Designing an antibody Fv against a large polyvalent protein-associated domain

The starting design is an antibody Fv that finds no reliable seat on its target, a large polyvalent protein-associated domain-containing protein from Eubacteriales. Structures and outcomes alike are computed here, so they are plausible but untested by experiment.

Target, possibly one domain of the protein: MLGRLISDCEYYLGYGYRDPDKLWAHDEKEQIEKIKKIWLSFSELEKPEWLTWEQIIAYEKEMCK

Starting design: VH: EVQLQQSGPELEKPGASVKISCKASGYAFFLLNFNWVKQSNGKSLEWIGNISAKYGDTSYNQKFKGRATLTVDKSSSTAYMQLKSLTSEDSAVYYCARSWAGGPLMDYWGQGTTLTVSS VL: DIQMTQSPASLSASVGETVTITCRASKNIDKRVAWYQQKQGKSPQLLVYNAKNLAEGVPSRFSGSGSGTQFSLKINSLQPEDFGSYYCQHLVSTPPTFGGGTKLEIK

Computed backbone of the complex, before any changes:
């Protein structure tokens, strides 16, 4: 689930030309909130190595202007 | 605001190598692809290749494959293009340009770096 | 590779005139074309993406159109600051090639 949400963000920023309908949530703020909820639900040992909190904040700053 | 600052002019001899830098400022470095474009005679634009800041993977125009090498340094937020085996035909202005991850659109360009190759 | 054939190569026009620059792709590229403006001594700047969408800050006198293989950039009521070169580029595949450019000179 988390992987799909991030792939949607990357498509949105690039080839999708910032069309929110390309996001799972159809809204930038809701997309980021969903990502944060899922990421925070992992214990420290279960956090995905491929996604850091700093990266989530960078997606948020760029998408939720 | 993201800015792309390129290294200064280069003067080289045929057969040499050159390495041009492109420093990105701003918080979004890992979201960027760095594209490199050659402008010859103040007119012709040729895409050289790109590199993903996040993944480090590269794509090259076949015309430059084997001569151009693209790298990134995450710690300095800098992309590099190395061009080897220089000839006078490599004399041009070289631009770095950003695109966002997952897309090819070059929405911001650096100021350019002039390369002169003469014997 | 997809070729972008841009015309005219050069164009002279007076302030206040309307000009049109065209670009033809050798293959169907849908709407995946960008237009750039390069003023003398400066780097290129994005004007239009996805054939018709104006980049942020671009005056409404610029418009893009087309799909498939035929694309146009139109400049209404030409201003002195519009002097320079214009390029199209396809964004479909590697390499994303540019058109040959159009030099717009103020008469």
């Amino acid at each position: 689930m988390l992987g799909r949400l991030i792939s949607d963000c990357e498509y949105y920023l690039g080839y999708g030309y910032r069309d929110p309908d390309k996001l799972w949530a159809h809204d930038e703020k809701e997309q980021i909130e969903k990502i944060k909820k899922i990421w925070l639900s992992f214990s420290e040992l279960e956090k995905p190595e491929w996604l850091t909190w700093e990266q989530i904040i960078a997606y948020e700053k760029e998408m939720c202007k | 605001e993201v800015q792309l600052q390129q290294s200064g002019p280069e003067l080289e001899k045929p057969g040499a190598s050159v390495k041009i830098s492109c420093k990105a400022s701003g918080y979004a470095f890992f979201l960027l692809n760095f594209n490199w474009v050659k402008q010859s005679n103040g007119k012709s634009l040729e895409w050289i290749g790109n590199i993903s800041a996040k993944y480090g993977d590269t794509s090259y125009n076949q015309k430059f494959k084997g001569r151009a090498t693209l790298t990134v340094d995450k710690s300095s937020s800098t992309a590099y293009m190395q061009l080897k085996s220089l000839t006078s035909e490599d004399s041009a202005v070289y631009y770095c340009a950003r695109s966002w991850a997952g897309g090819p659109l070059m929405d911001y360009w650096g100021q350019g770096t002039t390369l002169t190759v003469s014997s | 590779d997809i070729q972008m054939t841009q015309s005219p190569a050069s164009l002279s026009a007076s302030v206040g005139e309307t000009v049109t620059i065209t670009c033809r792709a050798s293959k169907n590229i849908d709407k995946r074309v960008a237009w750039y403006q390069q003023k003398q001594g400066k780097s290129p700047q994005l004007l239009v993406y996805n054939a018709k969408n104006l980049a942020e800050g671009v005056p409404s006198r610029f418009s893009g159109s087309g799909s498939g293989t035929q694309f146009s950039l139109k400049i209404n009521s030409l201003q002195p600051e519009d002097f320079g070169s214009y390029y199209c580029q396809h964004l479909v595949s590697t390499p994303p090639t540019f058109g040959g450019g159009t030099k717009l000179e103020i008469k």

Binder residues are marked VH or VL, and numbering runs sequentially along each chain rather than following an antibody scheme.

1. Making the swaps VH Trp100→Leu and VH Gly103→Ala yields a binder predicted to grip the target far more firmly than the starting design. The Fv now has a defined position. In CDR-H3, VH Leu100 rests against target Leu13 and Glu62, both in helices, while VH Ala103 fits against the target loop at Gly14, Tyr15 and Tyr17. Leucine may be easier to accommodate than an indole, and alanine's methyl may fill space and stiffen the backbone. Both swaps are carried forward, with the credit shared.

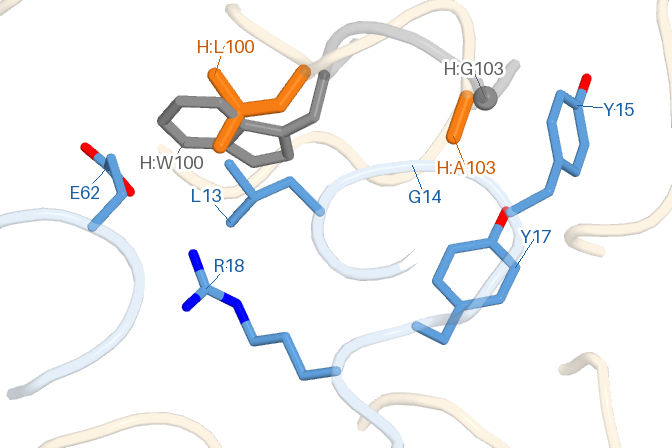
VH Trp100→Leu and VH Gly103→Ala, old side chains gray and new ones orange, with target Leu13, Gly14, Tyr15, Tyr17, Arg18 and Glu62 in blue. Each close-up shows one of several predicted models, with close polar atoms joined by dashes; the text follows the consensus of the predictions, so the two can differ.

2. Should VL Leu91→Tyr and VL Ser93→Gly be adopted, the target is expected to be held far more weakly. In CDR-L3, VL Leu91 lies against target Tyr17 and hydrogen-bonds to it through the backbone, while VL Ser93 only grazes target Tyr15. After the swaps, the Fv can no longer be placed with confidence. Crowding by tyrosine or extra flexibility from glycine could be responsible, and neither is kept.

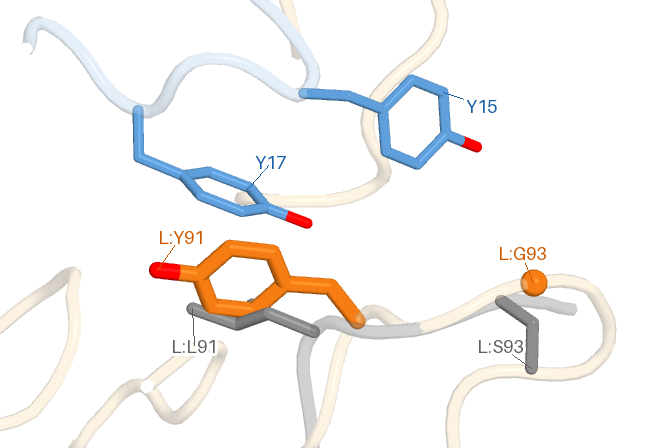
VL Leu91→Tyr and VL Ser93→Gly, with target Tyr15 and Tyr17.

3. The modelled interface after VH Ala103→Gly and VL Val92→Tyr is less stable. Without its methyl, VH residue 103 merely brushes target Gly14 and Tyr15. Target Tyr17 also loses its packing with VH Leu105 and its hydrogen bond with VL Leu91. VL Tyr92 finds no lasting partner, where valine lightly touches target Tyr15. The hold on the target loop appears to loosen, and both swaps are dropped.

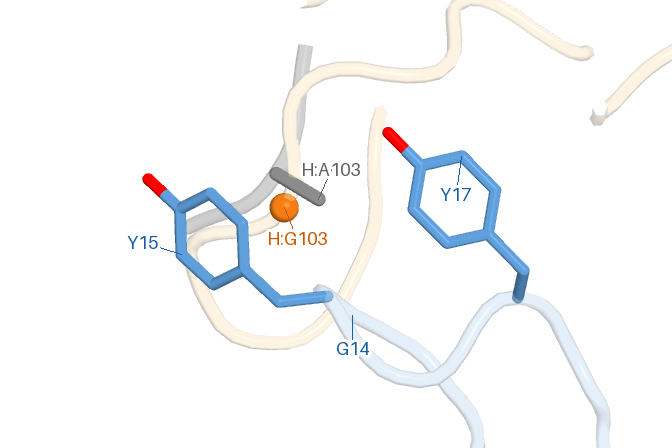
VH Ala103→Gly, with target Gly14, Tyr15 and Tyr17.

4. With VH Leu100→Trp and VH Ala101→Gly, predicted binding goes down. Tryptophan reaches target Leu13 and Glu62 just as leucine does, but glycine only skims target Glu10, against which alanine packs. The salt bridge from VH Arg98 to target Glu62 also disappears. These losses seem to outweigh the gains, which include a bridge from VH Lys54 to target Glu10, so the best design so far stands.

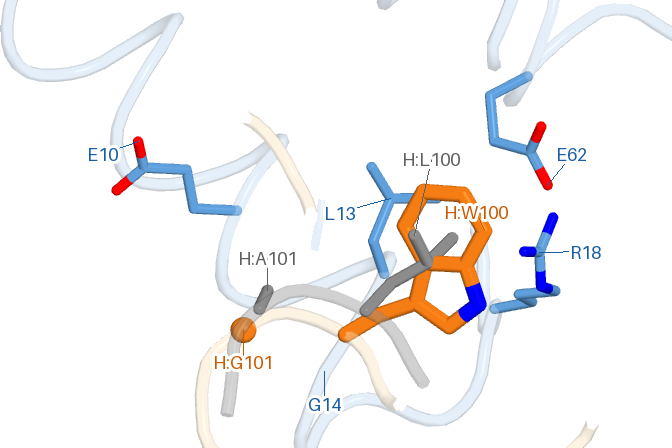
VH Leu100→Trp and VH Ala101→Gly, with target Glu10, Leu13, Gly14, Arg18 and Glu62.

5. Introducing VH Lys54→Arg and VL Asn53→Lys increases the binder's predicted affinity. Neither old residue engages the target consistently. Now VH Arg54, in CDR-H2, forms a salt bridge with target Glu10, and VL Lys53, in CDR-L2, donates a hydrogen bond to the backbone of target Tyr17. VH Tyr27 also settles against target Ala58. Longer reach may help at both positions, and arginine's broad guanidinium is well shaped for a carboxylate. The pair is kept.

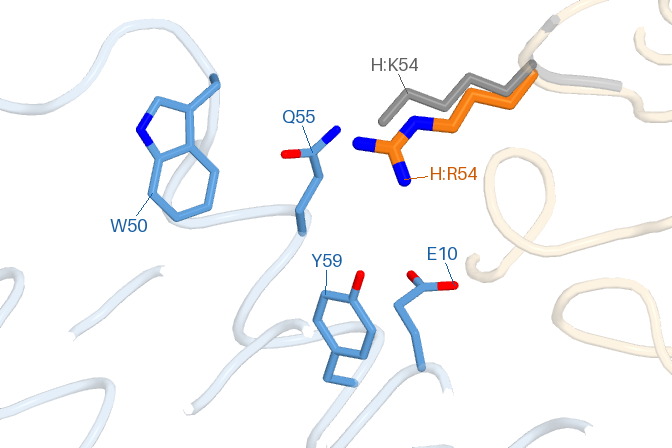
VH Lys54→Arg, with target Glu10, Trp50, Gln55 and Tyr59.

6. VH Leu31→Met with VL Pro96→Val yields a binder computed to grip more firmly than the best design so far. In CDR-H1, leucine packs only against target Tyr59, whereas the flexible, unbranched methionine spreads across target Ala58, Tyr59 and Glu62. The backbone of VH Gly102 gains a hydrogen bond to target Tyr15, although VH Tyr27 and VH Ala101 give up contacts. VL residue 96 has no stable target contact in either form, but could act indirectly. Both swaps go forward.

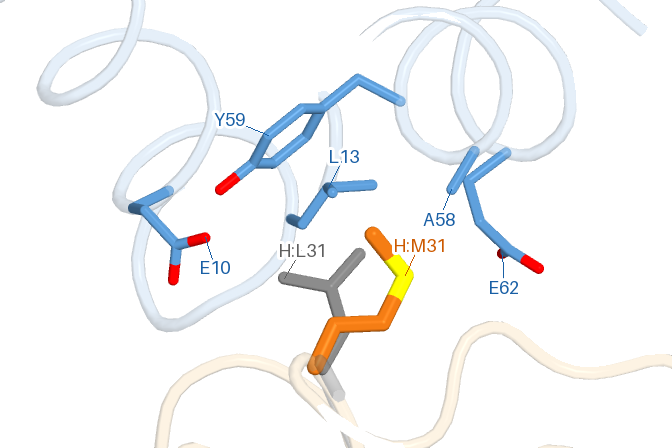
VH Leu31→Met, with target Glu10, Leu13, Ala58, Tyr59 and Glu62.

7. Should VL Leu91→Met be adopted, the target is predicted to be held more weakly. Methionine preserves both the packing and the backbone hydrogen bond with target Tyr17, but VL Asn50 loses its contact with that residue. Leucine's branched shape may better support the surroundings of the ring, and leucine stays.

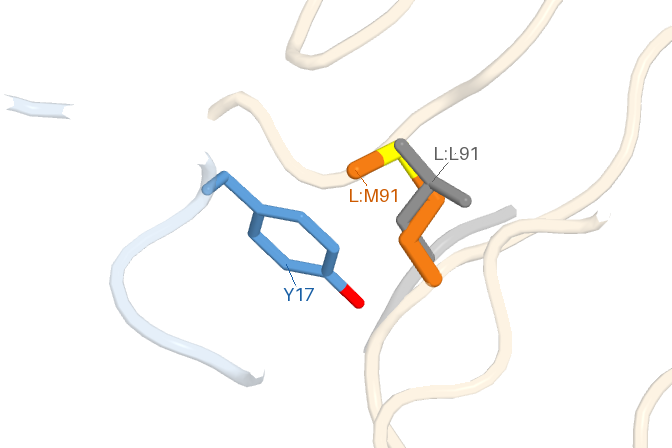
VL Leu91→Met, with target Tyr17.

8. After VH Ala101→Phe, the computed interface is more stable. Alanine reaches only target Glu10, while the phenyl ring extends to target Leu13 and Tyr59 as well. VH Met31 now meets target Leu13 too. As the round's only swap, phenylalanine earns the credit, probably by covering nonpolar helical surface that a methyl leaves open. It joins the best design so far.

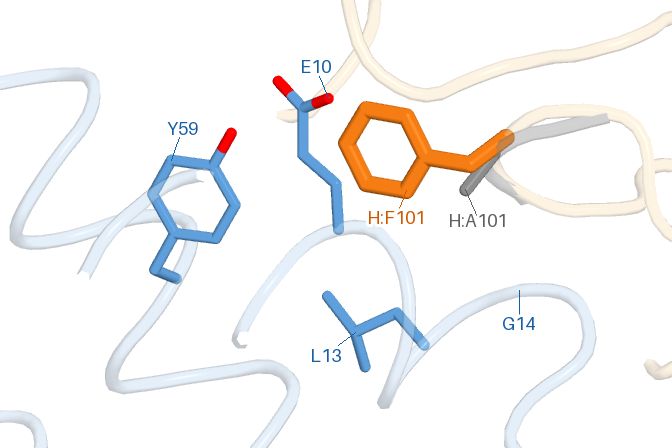
VH Ala101→Phe, with target Glu10, Leu13, Gly14 and Tyr59.

9. With VH Gly102→Asp and VL Leu91→Phe, expected binding falls sharply. Both positions keep their backbone hydrogen bonds, aspartate adds packing against target Tyr15, and phenylalanine still lies against target Tyr17. Elsewhere, VH Met31 leaves target Leu13, and VL Asn50 replaces VL Lys53 in bonding to the backbone of target Tyr17. These contacts hardly explain so large a fall, though partly burying a charge or forcing in a ring could be costly. Both swaps are discarded.

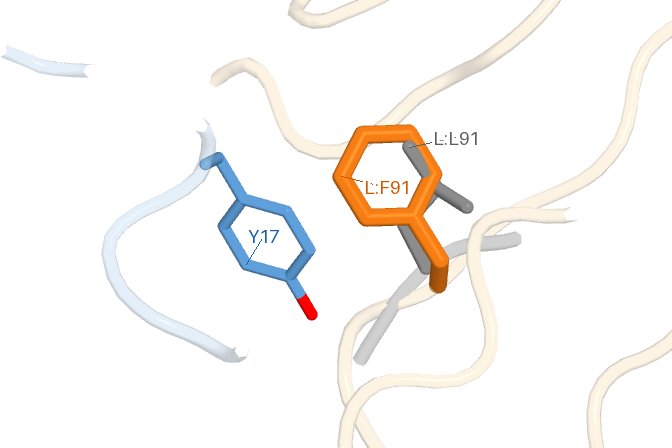
VL Leu91→Phe, with target Tyr17.

10. Introducing VH Met31→Leu and VL Lys53→Asn, both returns to starting residues, decreases predicted affinity. Methionine spans target Leu13, Ala58, Tyr59 and Glu62, whereas leucine just brushes target Ala58 and Glu62. Asparagine gives up the hydrogen bond to the backbone of target Tyr17. Each shorter side chain seems to fall short of its partners, though their costs cannot be separated. Methionine and lysine remain.

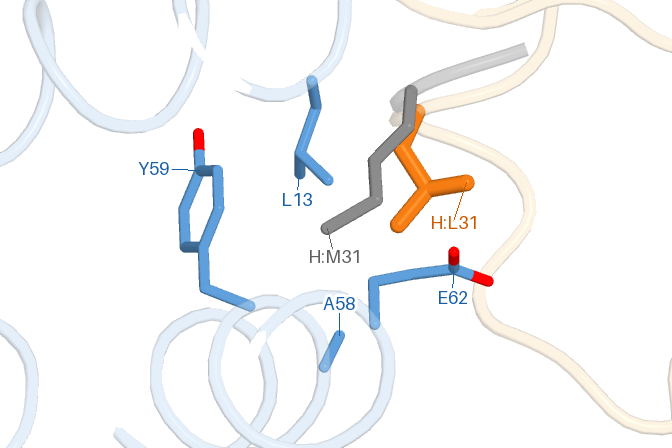
VH Met31→Leu, with target Leu13, Ala58, Tyr59 and Glu62.

11. VH Phe101→Val with VH Asp107→Glu yields a binder predicted to grip far less firmly. Valine, like alanine earlier, contacts target Glu10 but misses target Leu13 and Tyr59, suggesting that this position needs reach as well as hydrophobicity. VH Glu107 gains a salt bridge with target Arg18, yet like aspartate it sits near the negative charge of target Glu62. Neither swap is retained.

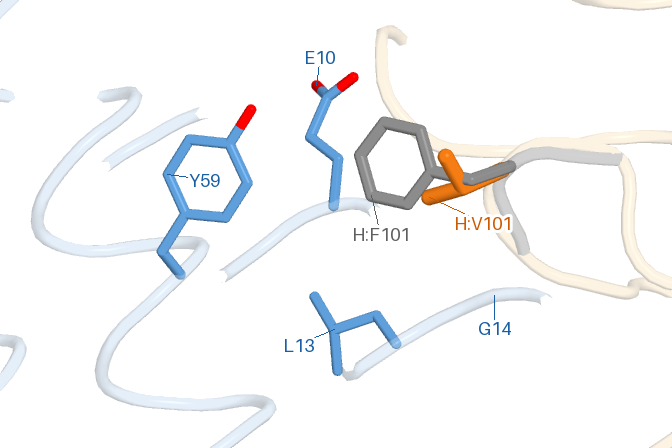
VH Phe101→Val, with target Glu10, Leu13, Gly14 and Tyr59.

12. Should VH Arg54→Lys and VH Ala103→Gly be adopted, the modelled hold on the target becomes much weaker. Lysine keeps the positive charge but loses the salt bridge to target Glu10. Glycine again makes only glancing contact with the target loop, and target Tyr17 parts from VH Leu105 and VL Lys53. Weakening the helical and loop contacts together may explain the size of the drop. The best design so far is unchanged.

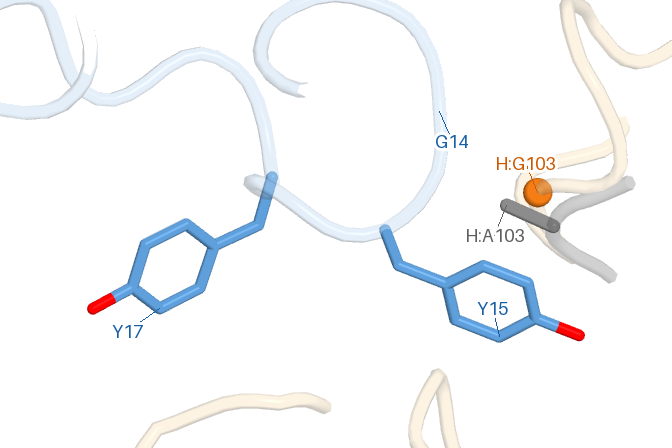
VH Ala103→Gly, with target Gly14, Tyr15 and Tyr17.

13. The interface after VH Leu100→Trp and VH Ala103→Gly is predicted to be far less stable. Tryptophan touches target Leu13 and Glu62, while leucine by now packs only against the former. However, VH Arg98 loses its bridge to target Glu62, as in round 4, hinting that the indole disturbs that pairing. Glycine once more forfeits the close fit to the target loop, and VH Met31 leaves target Leu13. Both swaps are rejected.

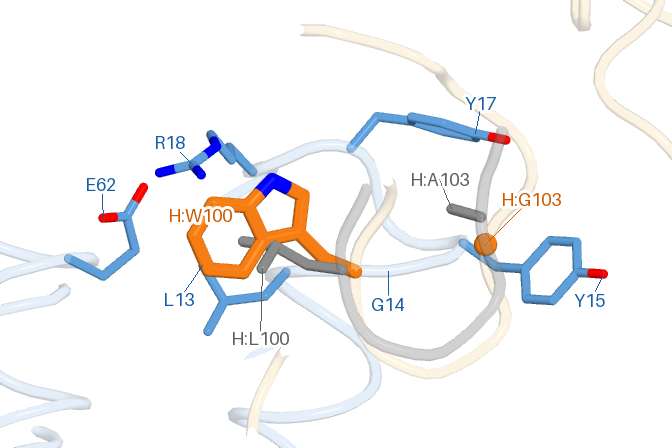
VH Leu100→Trp and VH Ala103→Gly, with target Leu13, Gly14, Tyr15, Tyr17, Arg18 and Glu62.

14. With VH Pro104→Leu, computed binding goes down steeply. Proline sits against target Tyr15, whereas leucine abandons it and only grazes target Tyr17. The neighbouring VH Ala103 loses target Tyr15 as well. Proline probably does double duty, offering a ring that suits an aromatic face and holding CDR-H3 in shape, and it stays.

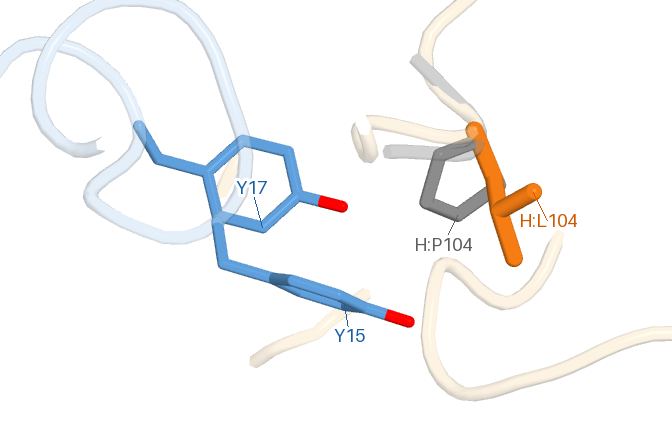
VH Pro104→Leu, with target Tyr15 and Tyr17.

15. Introducing VH Tyr27→Phe and VH Asn33→Thr increases predicted affinity. Both lie in CDR-H1. Tyrosine rests against target Ala58 and Lys61, but phenylalanine has no persistent target contact, and neither does VH residue 33 before or after. The contacts do not account for the gain, which might reflect a change in the loop's own conformation. Both swaps are kept.

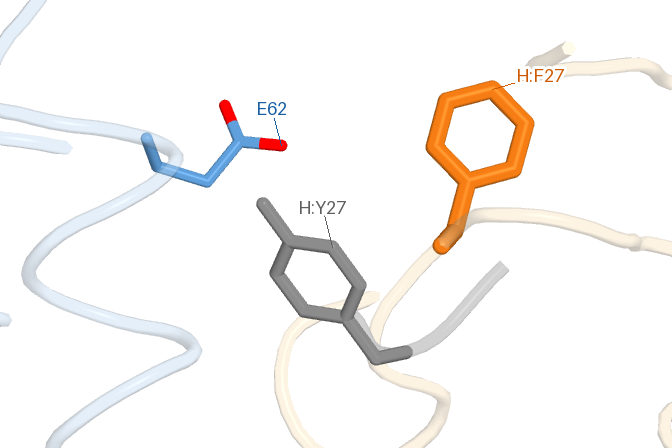
VH Tyr27→Phe, with the old binder laid onto the new pose and target Glu62 drawn.

The design from round 15 is the best overall, with a confidently modelled interface and far stronger predicted binding than the start. It carries VH Phe27, Met31, Thr33, Arg54, Leu100, Phe101 and Ala103, plus VL Lys53 and Val96.

Final design: VH: EVQLQQSGPELEKPGASVKISCKASGFAFFMLTFNWVKQSNGKSLEWIGNISARYGDTSYNQKFKGRATLTVDKSSSTAYMQLKSLTSEDSAVYYCARSLFGAPLMDYWGQGTTLTVSS VL: DIQMTQSPASLSASVGETVTITCRASKNIDKRVAWYQQKQGKSPQLLVYNAKKLAEGVPSRFSGSGSGTQFSLKINSLQPEDFGSYYCQHLVSTPVTFGGGTKLEIK

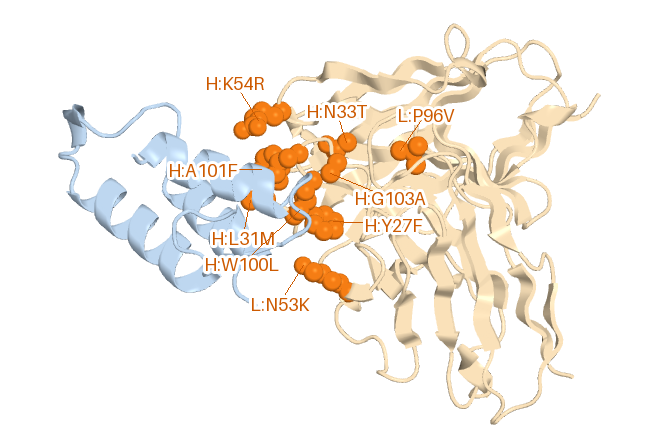
The whole final complex, with the target pale blue, the binder pale orange and side chains that differ from the start as orange spheres.

The predictions favor a binder that covers both the target's helical face and its tyrosine-bearing loop. On the helices, they favor nonpolar side chains with enough reach: VH Met31 and Phe101 over target Leu13 and Tyr59, VH Leu100 on target Leu13, and the unvaried VH Phe30 against target Gln55, Ala58 and Tyr59. Arginines suit the nearby acids, with VH Arg54 pairing with target Glu10 and VH Arg98 with target Glu62.

At the loop, they favor a compact fit. VH Gly102, Ala103 and Pro104 hold target Tyr15 through a backbone hydrogen bond and close packing. Target Tyr17 is enclosed by VH Ala103 and Leu105 with VL Arg32, Tyr49, Asn50 and Leu91, the last adding a backbone hydrogen bond. VL Lys53 accompanies a gain, although its hydrogen bond is not among the final contacts.

The clearest things to avoid, each tested alone, are leucine at VH 104, methionine at VL 91 and a side chain as small as alanine at VH 101. Paired swaps also argue, less directly, against tryptophan at VH 100, glycine at VH 103, aspartate at VH 102, aromatics at VL 91, and shorter side chains at VH 31, 54 or 101.